Mutations at the interface between a nanobody and a GntR-family regulator

The nanobody (VHH) considered here covers a largely helical surface of a GntR-family transcriptional regulator from Succinatimonas, where aromatic and aliphatic side chains lie among polar and charged ones. All structures and effects on binding come from computed models of the complex, and none has been measured.

Target sequence: METNTSSTLTVRIERHLLDTIKTANLTSGMPIPSEIQTVKDLQISRGVVREAYRSLESLGLIEIKSGKRPVIKDPDPASLIKFLDFHRDIGHFSIDAILEAVRGIELSAVQLAVQRADDDNRKTLNNIYLELEKNADKSFAFLSELKNFHETVILISANPIYRLFFSALYSQLNANLTEAFLSLSKKEKKKLLKMHKNIVSAFNNKKSADSAYAFIEYADALKEILLKPKHAEE

Starting binder sequence: ELQLVESGGGLVQAGGSLTVSCAASGFTVSSSNMGWSRQAPGKERELVAYIAASGRTFYEDTVKGRFTISRDNAKNTLYLQMNSLKPEDTAMYYCARRITEGWFTFYWGQGTQVTVSG

Predicted starting complex, target first:
């Protein structure tokens, strides 16, 4: 006997699938029950089950391919990016608020990364710094290595939530940051190099507090570069 | 579904000019961040010109003043006008579209060959 609304049935389907995943210890790439099996197991209409599966797919939680059972996806920022894009477009989230959030995450991440880095992590970061220095005269290559440096710091921090949110929030700044960095003078690139040398030094000396001070200096410089009216108006 | 098709490459004398084109489908050029990369034999691919969605343009130092990136929104086409060509400009030239899932990450076309002789 049907005693619930369509949205209540959708929640029951989602709970059922979550319980199945947990009980069977399923992980990314592993199949979950088909829509047909779920209809049979729960005695809920095909239309309602399909709606629930499409909802999970739209959130990036599962992947559905024709003729195959749905599979669990790794955490993926795409749905979060769509959420942020929408609220940015209608004026709920300012660029300044996004920048503030990104800075907060990376300030914490750089300190964790110093604490959690092994020798291979430190070698990797030192090598990226050398590539930054080598490419100081090549604006596109310099930007590419700058990206690599900060992404590596986030990876070394070993917090998958930081990685997810950093990626999604940074996507909102992506075009502005790209233009700002491509507009840097040779003198300004030299200043950024020194700031990154200080971050690397904090890693080599295993000094989390020094990494925070070095990052704040960089973050302040980035804010000034990003928010210059000249970059935005040209 | 997304496609970038380059054309207009060829042989040109040193000091000459050439324009390469990129016909885009599956997205709108006028609202996209795009560029031109090149790869010379035995060398790594390098971005040489970039146009932001805002219309603002940027160039690698080695081509600045000689190359001009532009777009024709009605034709959904990206261009690279190359003047004062040098033998070191010889490369396969690729249209590039920046993708949103990464910072400074690109999807490329098949490329068009530009050869500068003399």
């Amino acid at each position: 006997m049907e005693t619930n609304t369509s949205s209540t049935l959708t929640v029951r389907i989602e709970r059922h699938l979550l319980d199945t995943i947990k009980t069977a210890n399923l992980t990314s790439g592993m199949p979950i029950p088909s829509e047909i099996q779920t209809v049979k197991d729960l005695q809920i209409s095909r239309g309602v089950v399909r709606e629930a599966y499409r909802s999970l797919e739209s959130l990036g939680l599962i992947e559905i391919k024709s003729g195959k059972r749905p599979v669990i996806k790794d955490p993926d920022p795409a749905s979060l990016i769509k959420f942020l894009d929408f609220h940015r477009d209608i004026g709920h989230f300012s660029i300044d608020a996004i920048l503030e959030a990104v800075r907060g995450i990376e300030l914490s991440a750089v300190q964790l990364a110093v604490q959690r880095a092994d020798d291979d992590n430190r070698k990797t970061l030192n090598n990226i710094y050398l590539e930054l220095e080598k490419n100081a005269d090549k604006s596109f290559a310099f930007l590419s290595e700058l990206k690599n440096f900060h992404e590596t710091v986030i990876l070394i921090s070993a917090n998958p939530i930081y990685r997810l949110f950093f990626s999604a929030l940074y996507s909102q700044l992506n075009a502005n940051l790209t233009e700002a960095f491509l507009s840097l003078s040779k003198k300004e690139k030299k200043k950024l190099l020194k700031m990154h040398k200080n971050i690397v030094s904090a890693f080599n000396n295993k000094k989390s507090a020094d990494s925070a001070y070095a990052f704040i200096e960089y973050a302040d410089a980035l804010k000034e570069i990003l928010l210059k009216p000249k970059h935005a108006e040209e | 579904e997304l496609q970038l098709v380059e054309s207009g490459g060829g042989l040109v004398q040193a000091g000459g000019s050439l324009t390469v084109s990129c016909a885009a489908s599956g997205f709108t050029v006028s609202s996209s961040n795009m560029g031109w990369s090149r790869q010379a034999p035995g060398k790594e691919r390098e971005l040489v010109a970039y146009i932001a969605a805002s219309g603002r343009t940027f160039y690698e130092d080695t081509v600045k003043g000689r190359f001009t990136i532009s777009r024709d929104n009605a034709k959904n086409t990206l261009y690279l006008q190359m003047n004062s060509l040098k033998p070191e400009d010889t490369a396969m030239y690729y249209c590039a579209r920046r993708i949103t899932e990464g910072w400074f990450t690109f999807y490329w076309g098949q490329g068009t060959q530009v050869t500068v002789s003399g």

Numbering is sequential along each chain and follows no antibody scheme. In the starting model, the binder's CDR2 and nearby framework lie over target F140, E179 and L182, while CDR3 meets target residues including L143, K147, Y170 and N174. Each mutant is made from the running best, initially this design, and compared with it.

1. With F58→I + I99→D in the binder, predicted binding goes down sharply. Beforehand, F58 in CDR2 rests against target F140, E179 and L182, whereas I99 in CDR3 only grazes target N174. The mutant cannot be placed reliably, so its contacts are unknown. Either the lost ring or the added charge could be responsible.

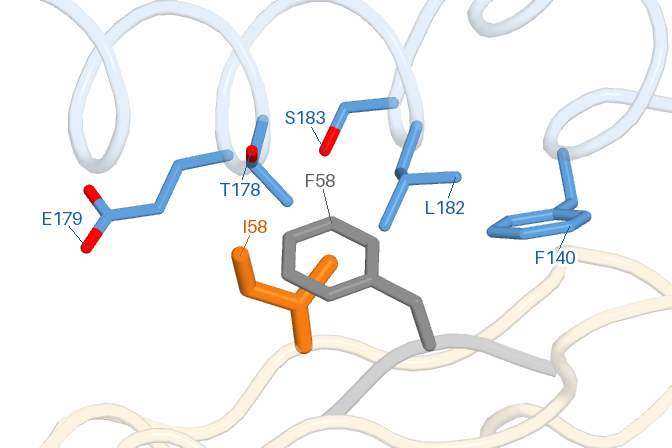
F58→I beside target F140, E179 and L182, with the old side chain in gray, the new one in orange and target residues in blue. Only one of the repeated predictions is pictured each time, with dashes for its possible hydrogen bonds; the description keeps to bonds found in a majority of the models.

2. The Y50→N mutant has a predicted affinity far below that of the running best. Y50 in CDR2 lies against target F140, T178 and L182, and with asparagine there no dependable binding mode emerges. A short polar amide probably cannot cover this mostly nonpolar patch as the aromatic ring does.

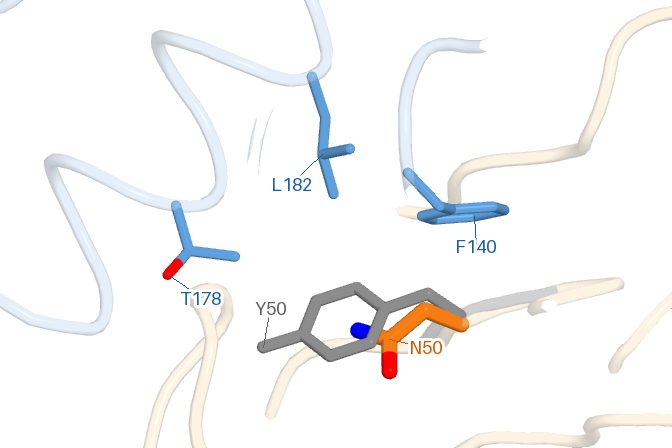
Y50→N laid onto the earlier design's pose, with target F140, T178 and L182.

3. For R56→Y + W103→K, the computed verdict is strongly detrimental. R56 in CDR2 hydrogen bonds to target S183 and the backbone of H231, while W103 in CDR3 nestles among target L143, L146, K147, Y170 and F181. The mutant's position on the target is uncertain. Lysine seems poorly suited to a largely hydrophobic site bordered by another lysine, although the effects of the two mutations cannot be separated.

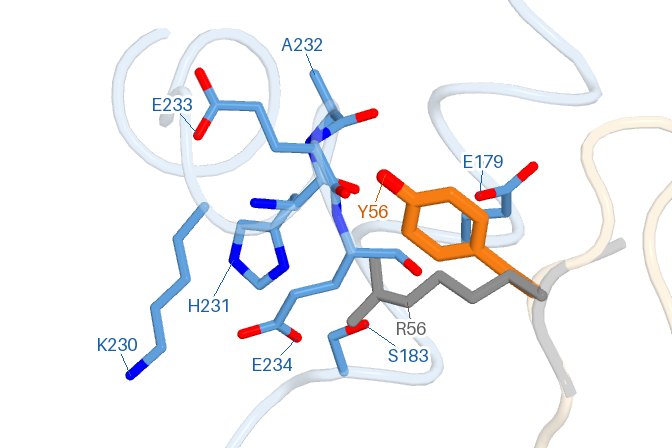
R56→Y laid onto the earlier design's pose, with target E179, S183, K230 and H231.

4. For T100→K, the prediction in short is better binding. T100 in CDR3 makes only glancing contact with target S171 and N174. Lysine does the same and just reaches target D85, while binder W103 gains contact with target N174. Attraction between the long, positive side chain and the aspartate plausibly contributes, though the contact is slight in this model. T100→K is carried forward.

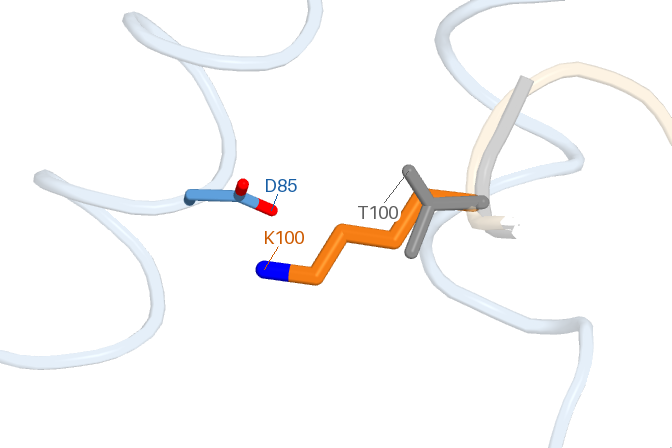
T100→K beside target D85.

5. Modelled binding, given Y59→L, stays about level. Both tyrosine and leucine at this CDR2 position merely brush target F140, which suggests that the ring contributes little to the interface. Binder W103 loses its contact with target N174 at no evident cost, and the running best retains Y59.

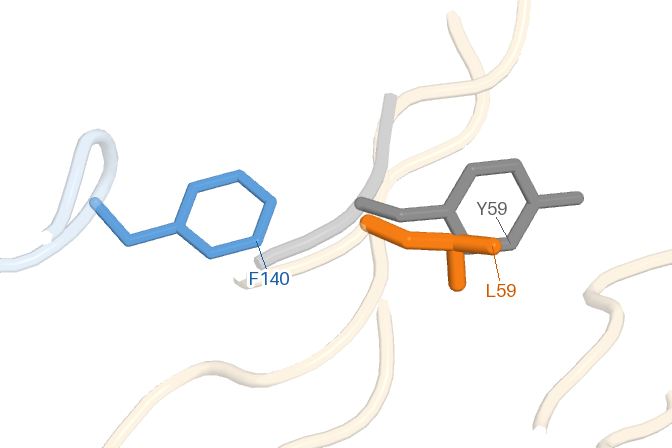
Y59→L beside target F140.

6. Under R56→Y + F58→M, expected affinity moves steeply downward. In the running best, R56 forms a salt bridge with target E179, hydrogen bonds to S183 and leans on K230, while binder F58 covers target F140, E179 and L182. No trustworthy arrangement is found for the mutant. Removing a complementary charge and a flat packing surface together may undermine CDR2, but neither loss is tested alone.

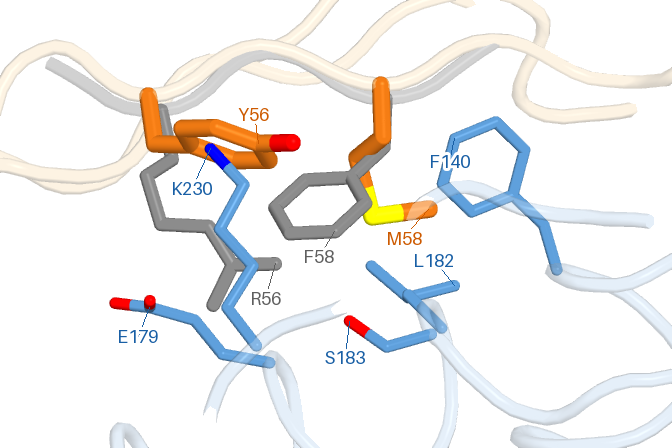
R56→Y + F58→M laid onto the earlier design's pose, with target F140, E179, L182, S183 and K230.

7. If W103→Y + F104→L is made in CDR3, predicted binding goes down. Y103 keeps the tryptophan's contacts with target K147 and Y170, but exchanges L143, L146, N174, L177 and F181 for H150, E151 and F166. Where F104 meets target F140, L143, S144 and T178, leucine meets L143, K147 and N174. The backbone of binder G102 gains a hydrogen bond to target S167, but binder T105 loses its bond to target K147. The smaller pair appears to fill the hydrophobic site less well.

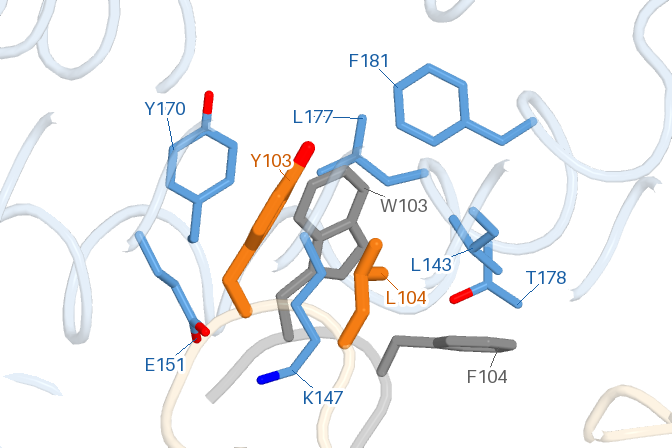
W103→Y + F104→L among target L143, K147, E151, Y170, T178 and F181.

8. The R98→Q + T105→N mutant has increased predicted affinity relative to the running best. In CDR3, R98 lies against target N174 and A175 and hydrogen bonds to T178, whereas glutamine bonds to both N174 and T178. Binder N105 preserves the threonine's hydrogen bond to target K147. The backbone of binder G102 also bonds to target S167, although binder F104 loses contact with target F140. A shorter, neutral amide at position 98 may suit its polar partners better, but the gain belongs to the pair, and both mutations are carried forward.

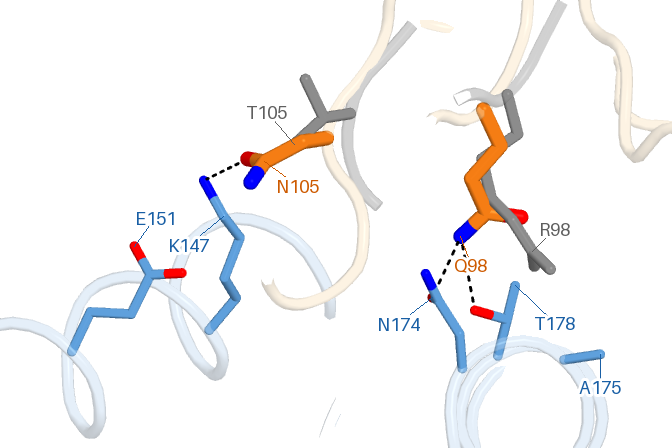
R98→Q + T105→N with target K147, E151, N174, A175 and T178.

9. Assessed in the model, W103→Y + N105→F is strongly detrimental. W103 reaches from target L143 and L146 across to L177 and F181, whereas tyrosine rests only on target E151 and Y170. F105 gives up the hydrogen bond to target K147 and finds no consistent partner. Binder F58 also leaves target F140, and binder Q98 and the I99 backbone lose hydrogen bonds to target N174, suggesting that the disturbance spreads well beyond the mutated pair.

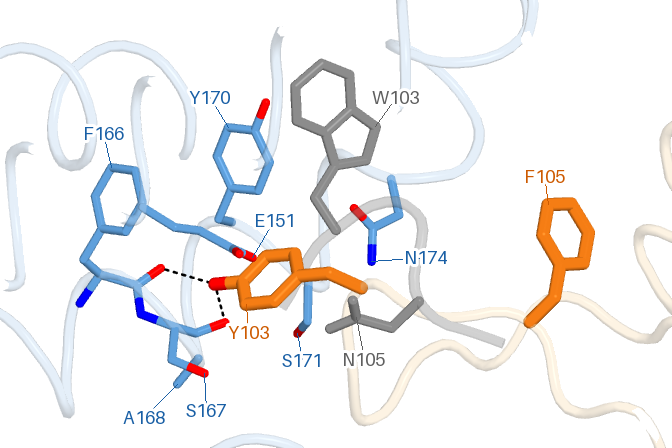
W103→Y + N105→F near target E151, F166, Y170 and N174.

10. Put briefly, F104→D is expected to bind much worse. F104 sits against target L143, S144 and T178, with a backbone hydrogen bond to N174. Aspartate trades these for a salt bridge with target K147. Binder E60 gains contact with target S139, but binder F58 loses target F140, and binder Q98 and I99 lose their bonds to target N174. The new ion pair apparently cannot compensate for the packing of the ring.

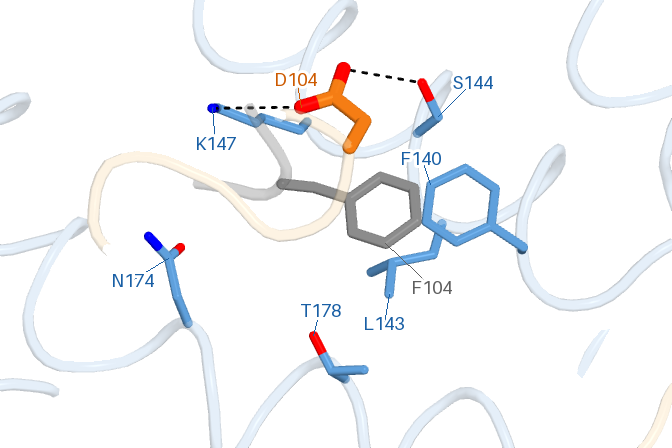
F104→D among target L143, S144, K147, N174 and T178.

11. Predicted binding, given A52→V + F104→V, drops sharply. Valine at CDR2 position 52 touches target E179 as alanine does, but V104 retains only target L143 from the phenylalanine's partners. The binder shifts, drawing its Y50 and F58 off target F140 and breaking the bond from its R56 to target S183. Binder L47 and Y50 gain contacts with target L182 and E179, respectively, while binder E44 approaches the like charge of target E131. Added bulk at 52, lost bulk at 104 or both could drive the movement.

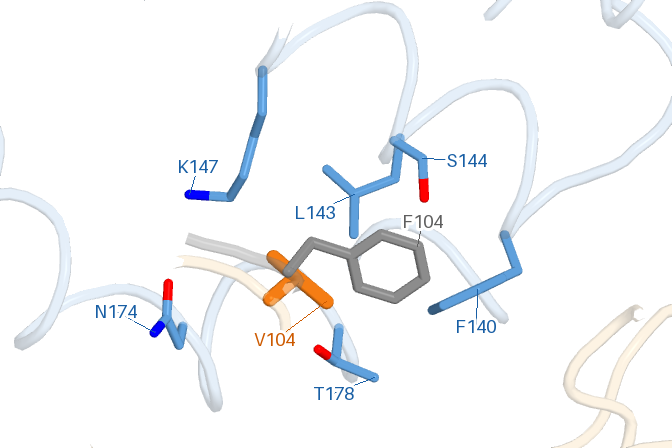
F104→V among target F140, L143, S144, N174 and T178.

12. Under R56→Y + N105→M, computed affinity moves downward. Y56 still hydrogen bonds to target S183, but simple contact with E179 replaces the salt bridge. Similarly, M105 lies against target K147 without the asparagine's hydrogen bond. Binder F58 gains contact with target S139, and binder G102 loses its bond to target S167. Packing seems a poor substitute for polar pairing with these charged residues, though the share of each mutation is unknown.

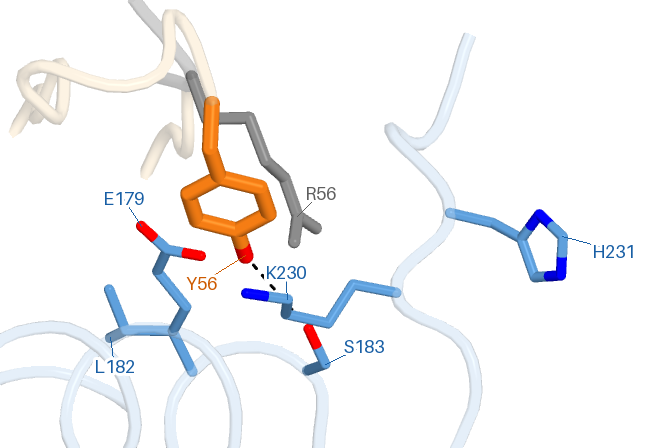
R56→Y near target E179, L182, S183 and K230.

13. When F104→Y is made, predicted binding stays roughly where it is. Tyrosine reproduces the contacts with target L143, S144 and T178 and the backbone hydrogen bond to N174. The shared ring probably does the work, with the hydroxyl tolerated but finding no new partner. The running best retains F104.

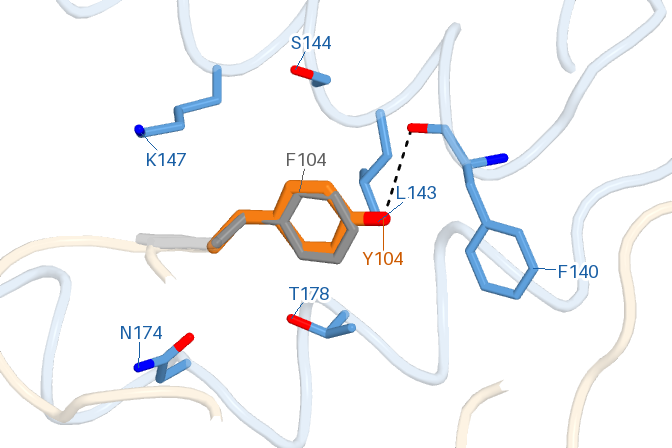
F104→Y among target L143, S144, N174 and T178.

14. The S54→K + N105→D mutant approximately matches the running best in predicted affinity. S54 in CDR2 by now only skims target E179, and lysine makes no lasting contact. D105 lies against target K147 and forms a salt bridge in place of the hydrogen bond, but also sits close to the negative target E151. Binder F104 regains contact with target F140. Attraction and repulsion at position 105 may offset each other, and neither mutation is kept.

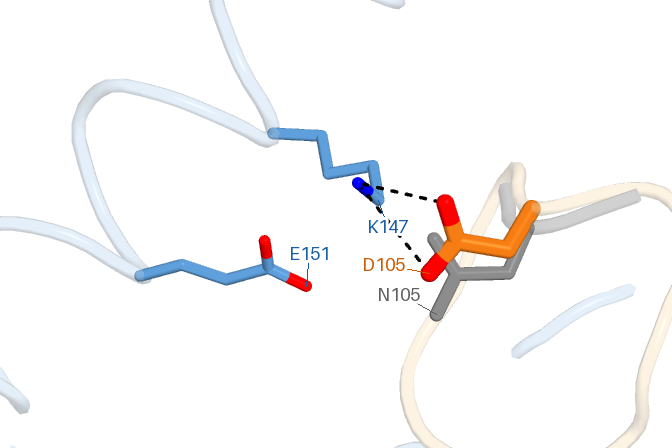
N105→D beside target K147 and E151.

The best design overall is mutant 8, which carries R98→Q + T100→K + T105→N. It is predicted to bind far better than the starting design, with moderate confidence in the modelled interface.

Final binder sequence: ELQLVESGGGLVQAGGSLTVSCAASGFTVSSSNMGWSRQAPGKERELVAYIAASGRTFYEDTVKGRFTISRDNAKNTLYLQMNSLKPEDTAMYYCARQIKEGWFNFYWGQGTQVTVSG

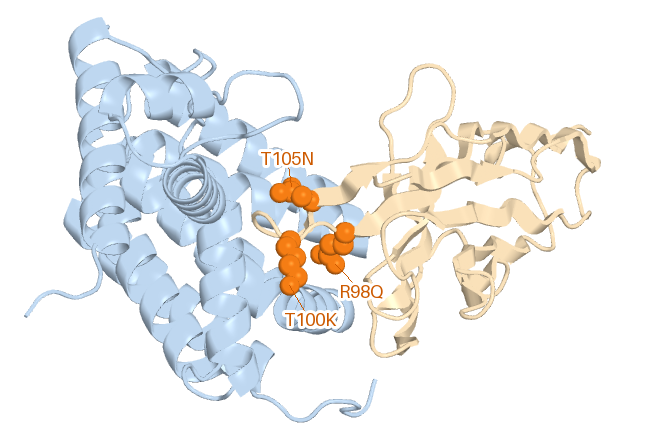
The whole final complex, with the target in pale blue, the binder in pale orange and the side chains that differ from the start as orange spheres.

The predictions favor a binder that covers two patches of this target with aromatic rings. Binder Y50 and F58 lie over target F140 and L182, with framework L47 and E60 also meeting F140. In CDR3, W103 fills the site lined by target L143, L146, Y170, L177 and F181, and phenylalanine or tyrosine at binder position 104 covers target L143, S144 and T178. The evidence is most direct for positions 50 and 104, since 58 and 103 are mutated only in pairs.

Around these rings, the models favor complementary polar groups. Binder K100 forms a salt bridge with target D85 in the final complex, as binder R56 does with target E179. The amides of binder Q98 and N105, favored together, serve target N174 and T178 and target K147, respectively. Binder positions 54 and 59 appear tolerant of the substitutions tried. The predictions argue against shrinking the interface rings, replacing them with polar or charged side chains even when a salt bridge results, and exchanging the polar pairings at positions 56 and 105 together for packing.